Reshaping a minibinder against an ester cyclase

The binder covers a patch of beta sheet on an ester cyclase, where hydrophobic and aromatic side chains are bordered by polar residues, loops and a stretch of helix. It is an 82-residue minibinder that lays its first two helices across this surface. Every structure here, and every effect on binding, comes from a prediction model's assessment of the interface and is not a measurement.

Target sequence: MSGNAHEEVVRQIIERAFNGGDLSAVDELLQPEAVDHQEAPGANFPTHLKQVISMLRTAFPDLHFEIQHLMSSGDVVAMNSVMTGTHLGPFRDLPPSGRQIQVRHMHFVRVVDGRGDDLWHLWDMPGLLRQLAPARSAEPAA

Starting binder sequence: MSKKEKEELKKFLELFKSMLKDFLEFGEDPSDEQFRAQIKFFRQLEQHFGKEDDPEIKKLIKELKELVEKLEEKLEEKEKKR

Here is the predicted structure of the unmutated complex.
């Protein structure tokens, strides 16, 4: 267990909401007015995050984020993780491929009063799209 | 920052550099939002860690800044074509 309470907030969001599908963790562990700085202004971030998690778990029902490194500096947590899953549902314009994926993610989270308040994040979209590309030796549809 | 924290930060920055390079080399046309996400992520990291005195951290932040400037140029070119 991390000795830093800020890291534990981020860890619980990953484990409960993303890995476990417990969307109530989003409401518990984010400030109601928390901001995702990479979404459109005026969006309700806790609501959007639950929608993103639901979309990801539909596309990848066995979704799992494995935390690789987690550190804190003051009230900020930096995390990198690898998202794994099997592409069993639609993802954007891509029909399910049945492929296993590994996608690098980075999160930078400011924590205030035991809840996430600001988020910046990146994910390896080029890598995911390459893994899902149909040009590989895909199994024929039966 | 402790020595362990500096070591972890270097790993984090190296991953970001790798992801930025992959993003720049991506053959499809990313959305403006995807470009801005990279830039905003860097600016927050720079704001928080830009004063670190560790030579390797300073070098990594400088390299990231150069990559982000390429992203900003690409985004600007993209907007002009629209």
């Amino acid at each position: 267990m991390s000795g830093n309470a800020h890291e534990e907030v981020v860890r619980q969001i990953i484990e409960r909401a993303f890995n476990g599908g417990d969307l109530s963790a989003v409401d518990e562990l984010l400030q109601p007015e928390a901001v995702d700085h990479q979404e459109a202004p005026g969006a309700n971030f806790p609501t959007h995050l639950k929608q993103v998690i639901s979309m990801l778990r539909t596309a990848f029902p066995d979704l799992h984020f494995e935390i690789q490194h987690l550190m804190s500096s003051g009230d900020v947590v930096a995390m990198n993780s690898v998202m794994t899953g099997t592409h069993l549902g639609p993802f954007r314009d891509l029909p399910p491929s049945g492929r296993q994926i590994q996608v690098r993610h980075m999160h930078f989270v400011r924590v205030v009063d035991g809840r996430g308040d600001d988020l910046w994040h990146l994910w390896d979209m080029p890598g995911l799209l390459r893994q899902l590309a149909p040009a590989r030796s895909a199994e024929p549809a039966a | 920052m402790s020595k362990k924290e500096k070591e972890e930060l270097k790993k984090f920055l190296e991953l970001f550099k790798s992801m930025l390079k992959d993003f720049l080399e991506f053959g499809e046309d990313p959305s403006d939002e995807q470009f801005r996400a990279q830039i905003k992520f860097f600016r927050q990291l720079e704001q928080h860690f830009g004063k670190e005195d560790d030579p390797e951290i300073k070098k990594l932040i400088k390299e990231l800044k150069e990559l982000v400037e390429k992203l900003e140029e690409k985004l600007e070119e993209k907007e002009k074509k629209r």

At the outset, binder helix 1 runs from the target's H69 and M71, across M106, to R104 and P126. Helix 2 lies over the target's F108, W120 and L122. Each step is compared with the parent sequence, the best design up to that point, and all changes are in the binder.

The first step combines F16M in helix 1 with H48Y in helix 2, and it ranks worse. Methionine keeps the phenylalanine's contacts with the target's M106 and L122. Tyrosine stays against the target's V76 and F108 but lacks the histidine's hydrogen bonds to S73. The larger ring at 48 may fit poorly, or the flexible methionine may fill its space less well. Neither is kept.

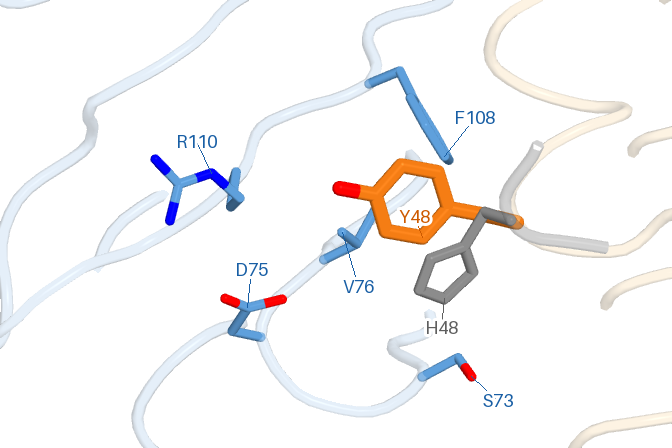
H48Y beside the target's S73, V76 and F108, with the old side chain gray, the new one orange and target residues blue. Each close-up shows one of several predicted models, with close polar atoms joined by dashes; the description keeps to bonds found in a majority of the models.

Next come K11G and L15V, both in helix 1, and the predicted effect is positive. The lysine lay against the target's H69, which glycine hardly reaches, while valine retains the leucine's contacts with N80 and M106. Nearby, binder E8 gains a hydrogen bond to the backbone of the target's L70. Smaller side chains may let the helix settle more closely on the sheet, though the credit cannot be divided. Both changes enter the parent sequence.

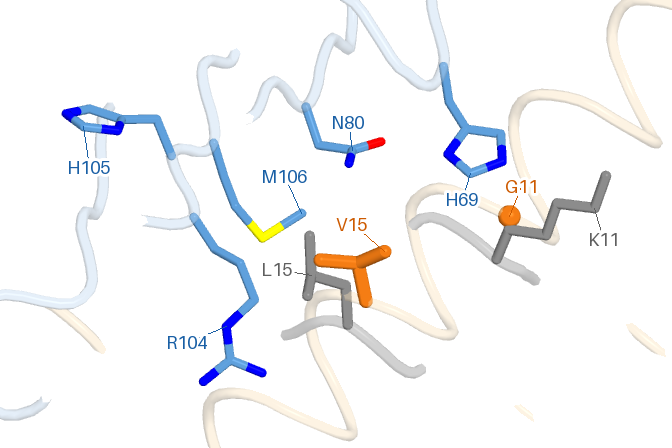
K11G and L15V with the target's H69, N80, R104 and M106.

With F16L and M19F in helix 1 and F41L in helix 2, the ranking is essentially unchanged. L16 loses the target's L122, while F19 keeps the methionine's neighbours and adds D124. F41 spanned the target's M106 to F108 and W120 to L122, whereas leucine reaches only F108 and L122. The ring gained at 19 may offset those lost. The parent sequence stays.

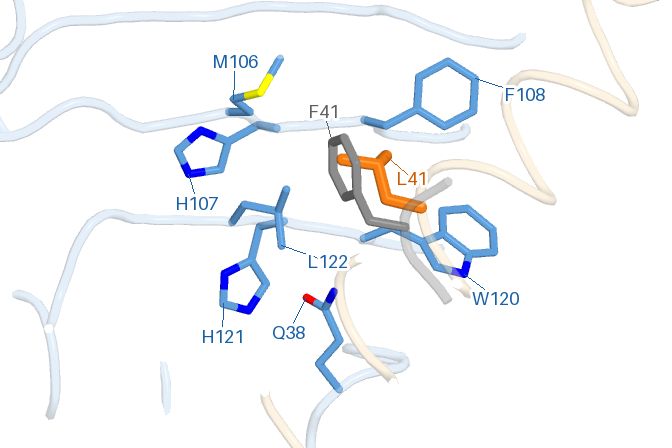
F41L among the target's M106, F108, W120 and L122.

The step bringing K40I and H48V to helix 2 and L71I to helix 3 ranks higher. K40 hydrogen-bonded to the backbone of the target's H37 and touched W120; isoleucine rests against the target's Q38 instead. V48 gives up the bonds to S73 but remains beside V76 and F108, a hydrophobic spot that plausibly suits a compact nonpolar residue. Those bonds are therefore dispensable, at least in this combination. Position 71 makes no lasting contact with the target, before or after.

Elsewhere, binder F12 now reaches the target's F108, F49 reaches A78, and F26 makes a backbone hydrogen bond to R130. All three changes are carried forward, with none singled out as the cause.

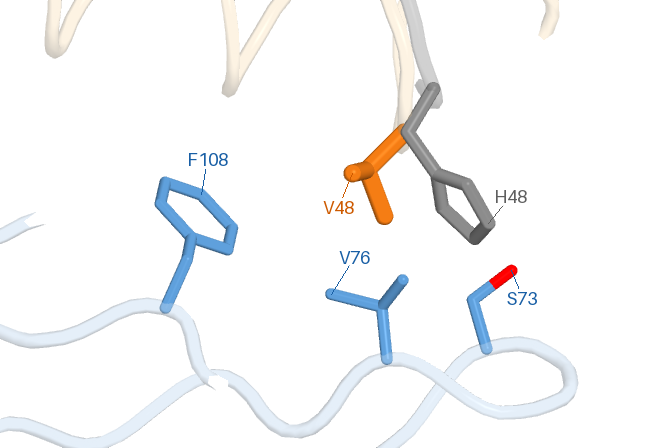
H48V next to the target's S73, V76 and F108.

V15I and S18A, in helix 1, leave the ranking level. Isoleucine meets the target's N80 and M106 just as valine does. Alanine cannot form the serine's hydrogen bond to the target's R104, which suggests that this bond contributes little. Neither change is adopted.

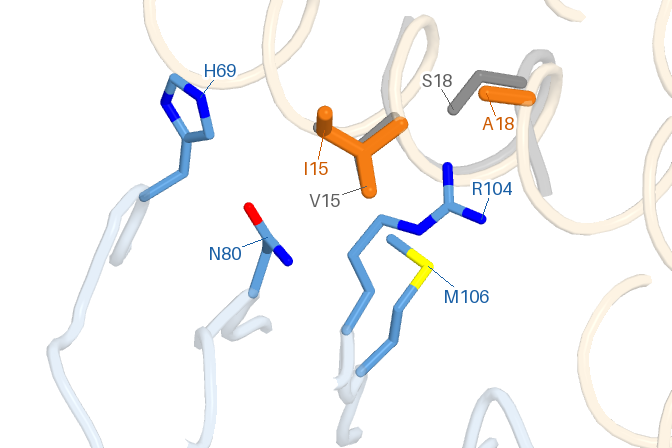
V15I and S18A near the target's N80, R104 and M106.

A variant with D22E in helix 1 and A37G and L45F in helix 2 is inferior by the score. Glutamate preserves the salt bridge to the target's R104 but comes close to the similarly negative D124. Glycine keeps the backbone hydrogen bond to the target's Q38, though it generally stabilizes helices less than alanine. F45 touches the target's F108 as leucine did, but binder V48 loses that contact, perhaps through crowding. The variant is set aside.

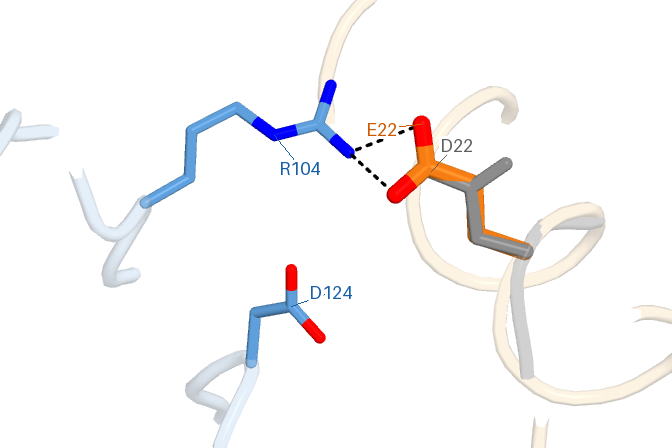
D22E with the target's R104 and D124.

Combining D22E with E5R and E8Q, all in helix 1, has a neutral predicted effect. Where E5 had no stable partner, arginine hydrogen-bonds to the backbone of the target's S72. Q8 reproduces the glutamate's contacts with H69, L70 and M71, so the charge seems unnecessary. E22 again sits near the target's D124, making that repulsion a less likely explanation for the previous step. Nothing is retained.

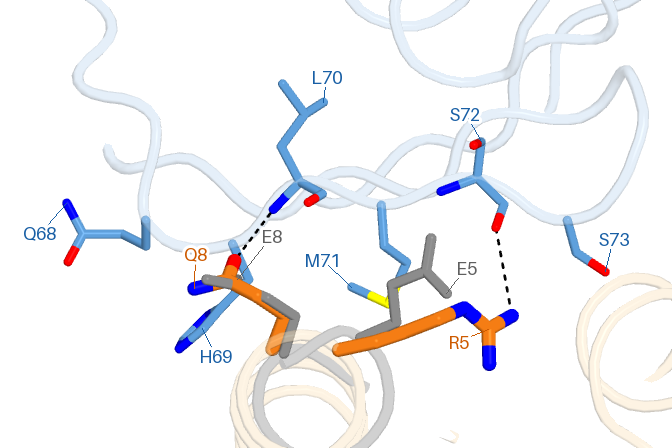
E5R and E8Q along the target's H69, L70, M71 and S72.

E28K, in a loop, and F41M, in helix 2, rank on a par with the parent sequence. Residue 28 stays clear of the target with either charge. Methionine reaches all the target residues that F41 did, so a long, flexible hydrophobic chain can apparently replace the ring. The parent sequence is unaltered.

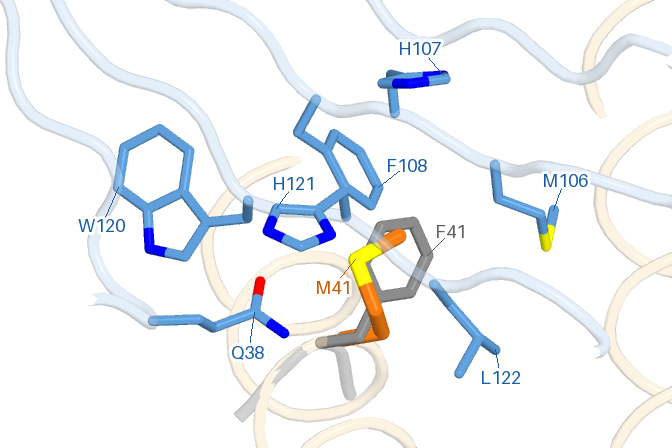
F41M against the target's M106, F108, W120 and L122.

For M19L in helix 1, E28N in the loop and A37E in helix 2, the score shows no clear difference. Leucine loses the target's W123 but keeps R104, M106, L122 and D124. N28 remains out of contact. E37 adds some packing against the target's Q38 and keeps the backbone hydrogen bond, which needs no particular side chain. These changes are not kept.

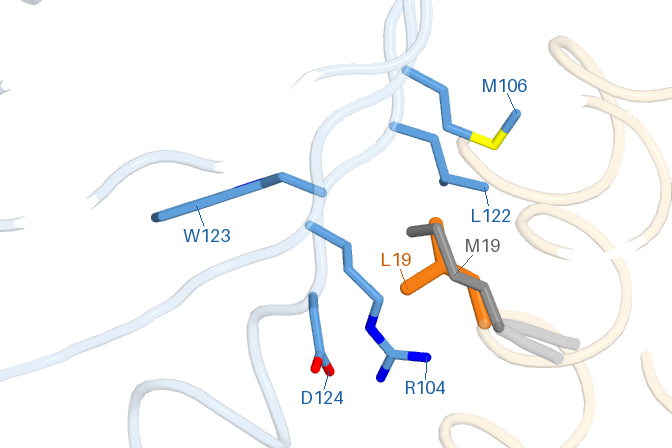
M19L with the target's R104, M106, L122, W123 and D124.

Pairing E8Q in helix 1 with L45Y in helix 2 gives a negative predicted effect. Q8 again matches the glutamate's contacts, and Y45, like leucine, touches the target's F108. Since E8Q was tolerated in an earlier combination, suspicion falls on the bulky tyrosine, although its contacts reveal no specific fault. Both are dropped.

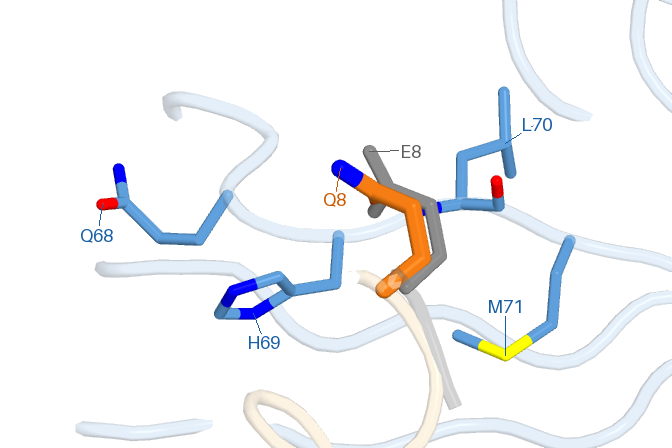
E8Q beside the target's H69, L70 and M71.

F12W and D22M in helix 1, with F49L in helix 2, rank far worse. The model cannot place this variant reliably, so its contacts are unknown. In the parent sequence, F12 and F49 share the target's M71, A78 and F108, and D22 pairs with R104. Enlarging one ring, removing the other and erasing the salt bridge could each disturb the fit. The variant is discarded.

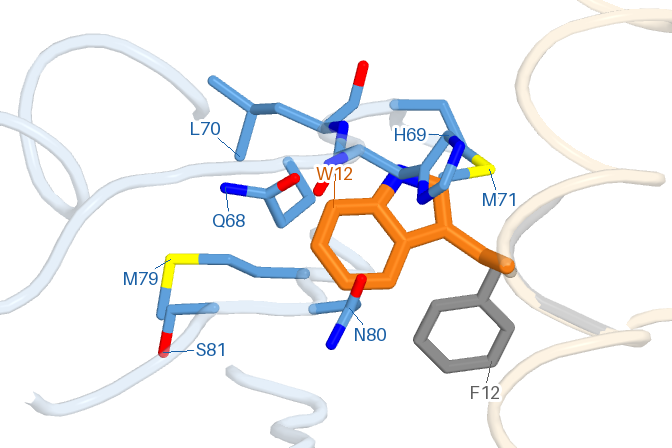
F12W near the target's M71, M79 and N80, with the variant laid onto the parent sequence's pose.

The helix 2 changes A37S and F41Y rank neither higher nor lower. Serine maintains the backbone hydrogen bond to the target's Q38. Tyrosine keeps the phenylalanine's packing and adds a hydrogen bond to the backbone of the target's H107. That bond may only repay the cost of taking a hydroxyl out of water. The parent sequence stands.

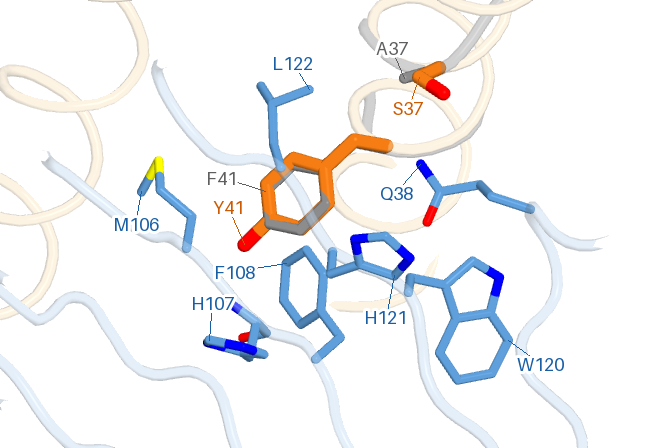
F41Y and A37S with the target's Q38, H107, F108 and W120.

The predicted effect of F12Y and V15A in helix 1, with E28D in the loop, is negative. Y12 hydrogen-bonds to the backbone of the target's H107 but loses M71 and F108. Alanine only grazes the target's N80 and M106, which valine contacted, and residue 28 still has no partner. Weaker packing at 12, 15 or both is the likely cost, and none of the changes is kept.

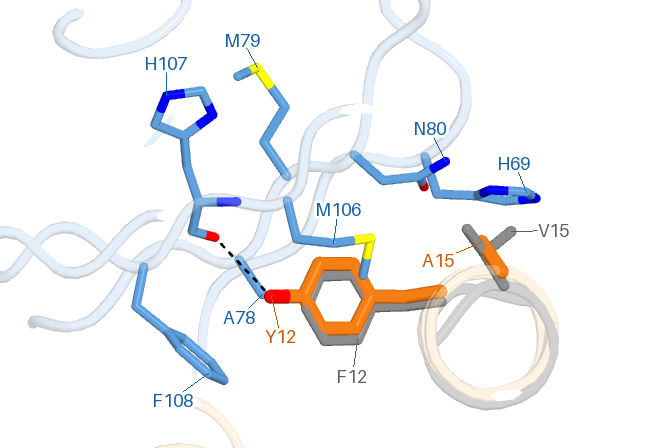
F12Y and V15A over the target's A78, N80, M106, H107 and F108.

M19Y in helix 1, together with Q38Y and Q44I in helix 2, ranks lower. Y19 keeps most of the methionine's packing and hydrogen-bonds to the backbone of the target's D124. Binder Y38 still meets the target's L122, and I44 still meets F108 and W120. Binder F26 loses its bond to R130, but that also happens in neutral steps, and I40 slips off the target's Q38. The contacts offer no clear explanation, and the parent sequence remains.

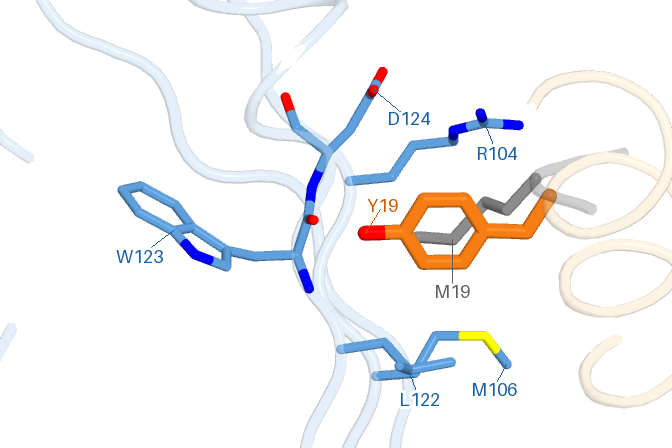
M19Y among the target's R104, M106, L122, W123 and D124.

Placing leucine at F12L in helix 1 and at Q44L and F49L in helix 2 is far inferior by the score. L12 no longer reaches the target's M71 or F108, and L44 keeps W120 but loses F108. L49 holds only F108, giving up M71, S73 and A78. Leucine appears too small to cover this part of the sheet as the two rings did. The variant is rejected.

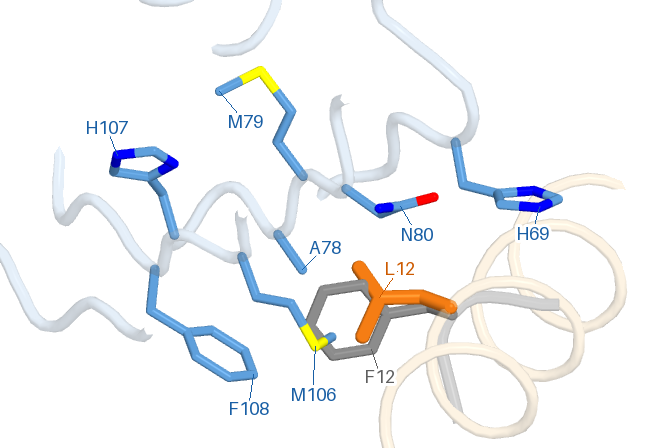
F12L near the target's A78, M79, N80, M106 and F108.

With I40Q and L45F in helix 2, the design ranks worse. Glutamine trades the isoleucine's contact with the target's Q38 for the H37 backbone bond and W120 contact that lysine once made. F45 stays against the target's F108, while binder F49 loses M71. A ring at 45 again accompanies a decline, possibly by displacing its neighbours, though I40Q may contribute. Neither is carried forward.

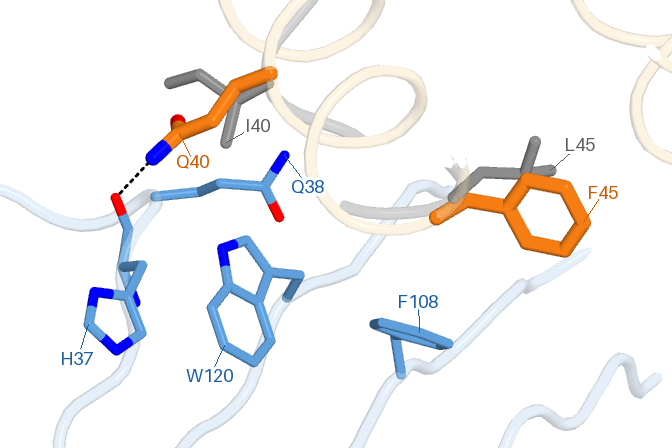
I40Q and L45F with the target's H37, Q38, F108 and W120.

E8A, L9M and F12T, all in helix 1, have a negative predicted effect. Alanine keeps the target's H69 but loses M71 and the bond to the L70 backbone. M9 only brushes the target's M71, which leucine lay against. T12 exchanges the ring's broad packing for a hydrogen bond to N80, probably a poor trade on this largely nonpolar surface. The parent sequence is retained.

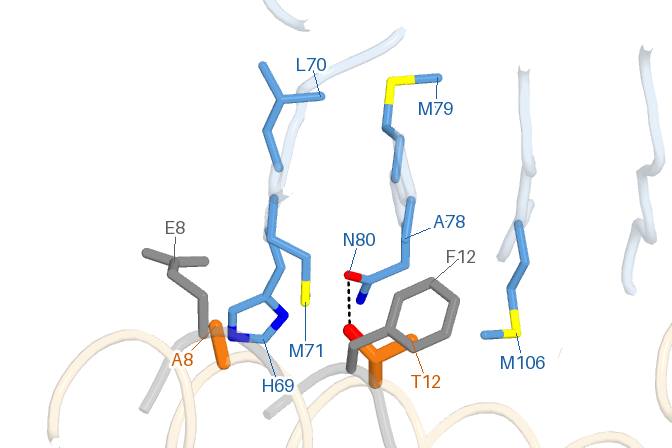
E8A and F12T with the target's H69, L70, M71, A78 and N80.

E8D in helix 1 and L45I in helix 2 make no appreciable difference to the ranking. The shorter aspartate still touches the target's H69 and M71 but misses the L70 backbone. Isoleucine meets the target's F108 as leucine does, consistent with this position accepting an aliphatic side chain of the same size. Neither is adopted.

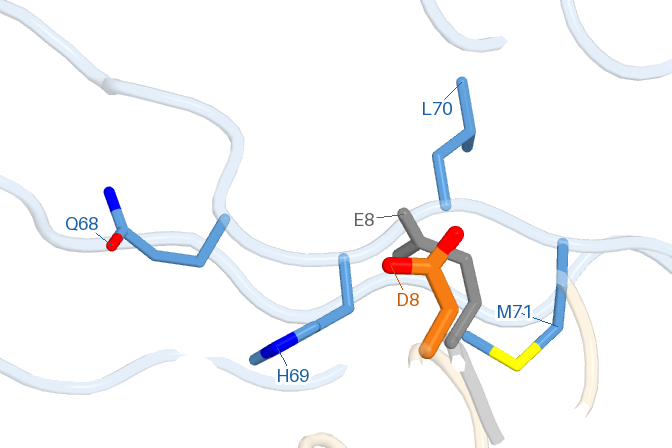
E8D beside the target's H69, L70 and M71.

The best design overall carries K11G, L15V, K40I, H48V and L71I. It is superior to the starting binder by the score, and its interface is predicted with confidence.

Final binder sequence: MSKKEKEELKGFLEVFKSMLKDFLEFGEDPSDEQFRAQIIFFRQLEQVFGKEDDPEIKKLIKELKELVEKIEEKLEEKEKKR

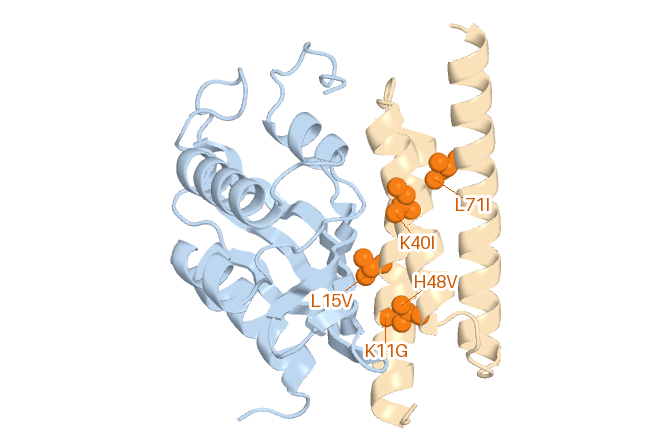
The final complex, with the target pale blue, the binder pale orange and side chains that differ from the start as orange spheres.

The predictions favor phenylalanine at binder positions 12 and 49, covering the target's M71, A78 and F108. Every variant that replaces F12 ranks lower, and both large declines also remove F49, although these changes always come with others. Around this pair, the favored design has glycine at 11, valine or isoleucine at 15, isoleucine at 40, and a compact valine at 48 facing the target's V76 and F108.

Positions 16, 19 and 41 supply hydrophobic coverage of the target's M106 and L122 with more freedom: leucine is tolerated at 19, as are methionine and tyrosine at 41. Position 45 is best kept leucine or isoleucine. An acidic residue at 22 preserves the salt bridge to the target's R104, while positions 8, 28 and 37 accept several side chains. The predictions argue against aromatic rings at 45, against shrinking the rings at 12 and 49, and against giving up broad hydrophobic packing for an extra hydrogen bond.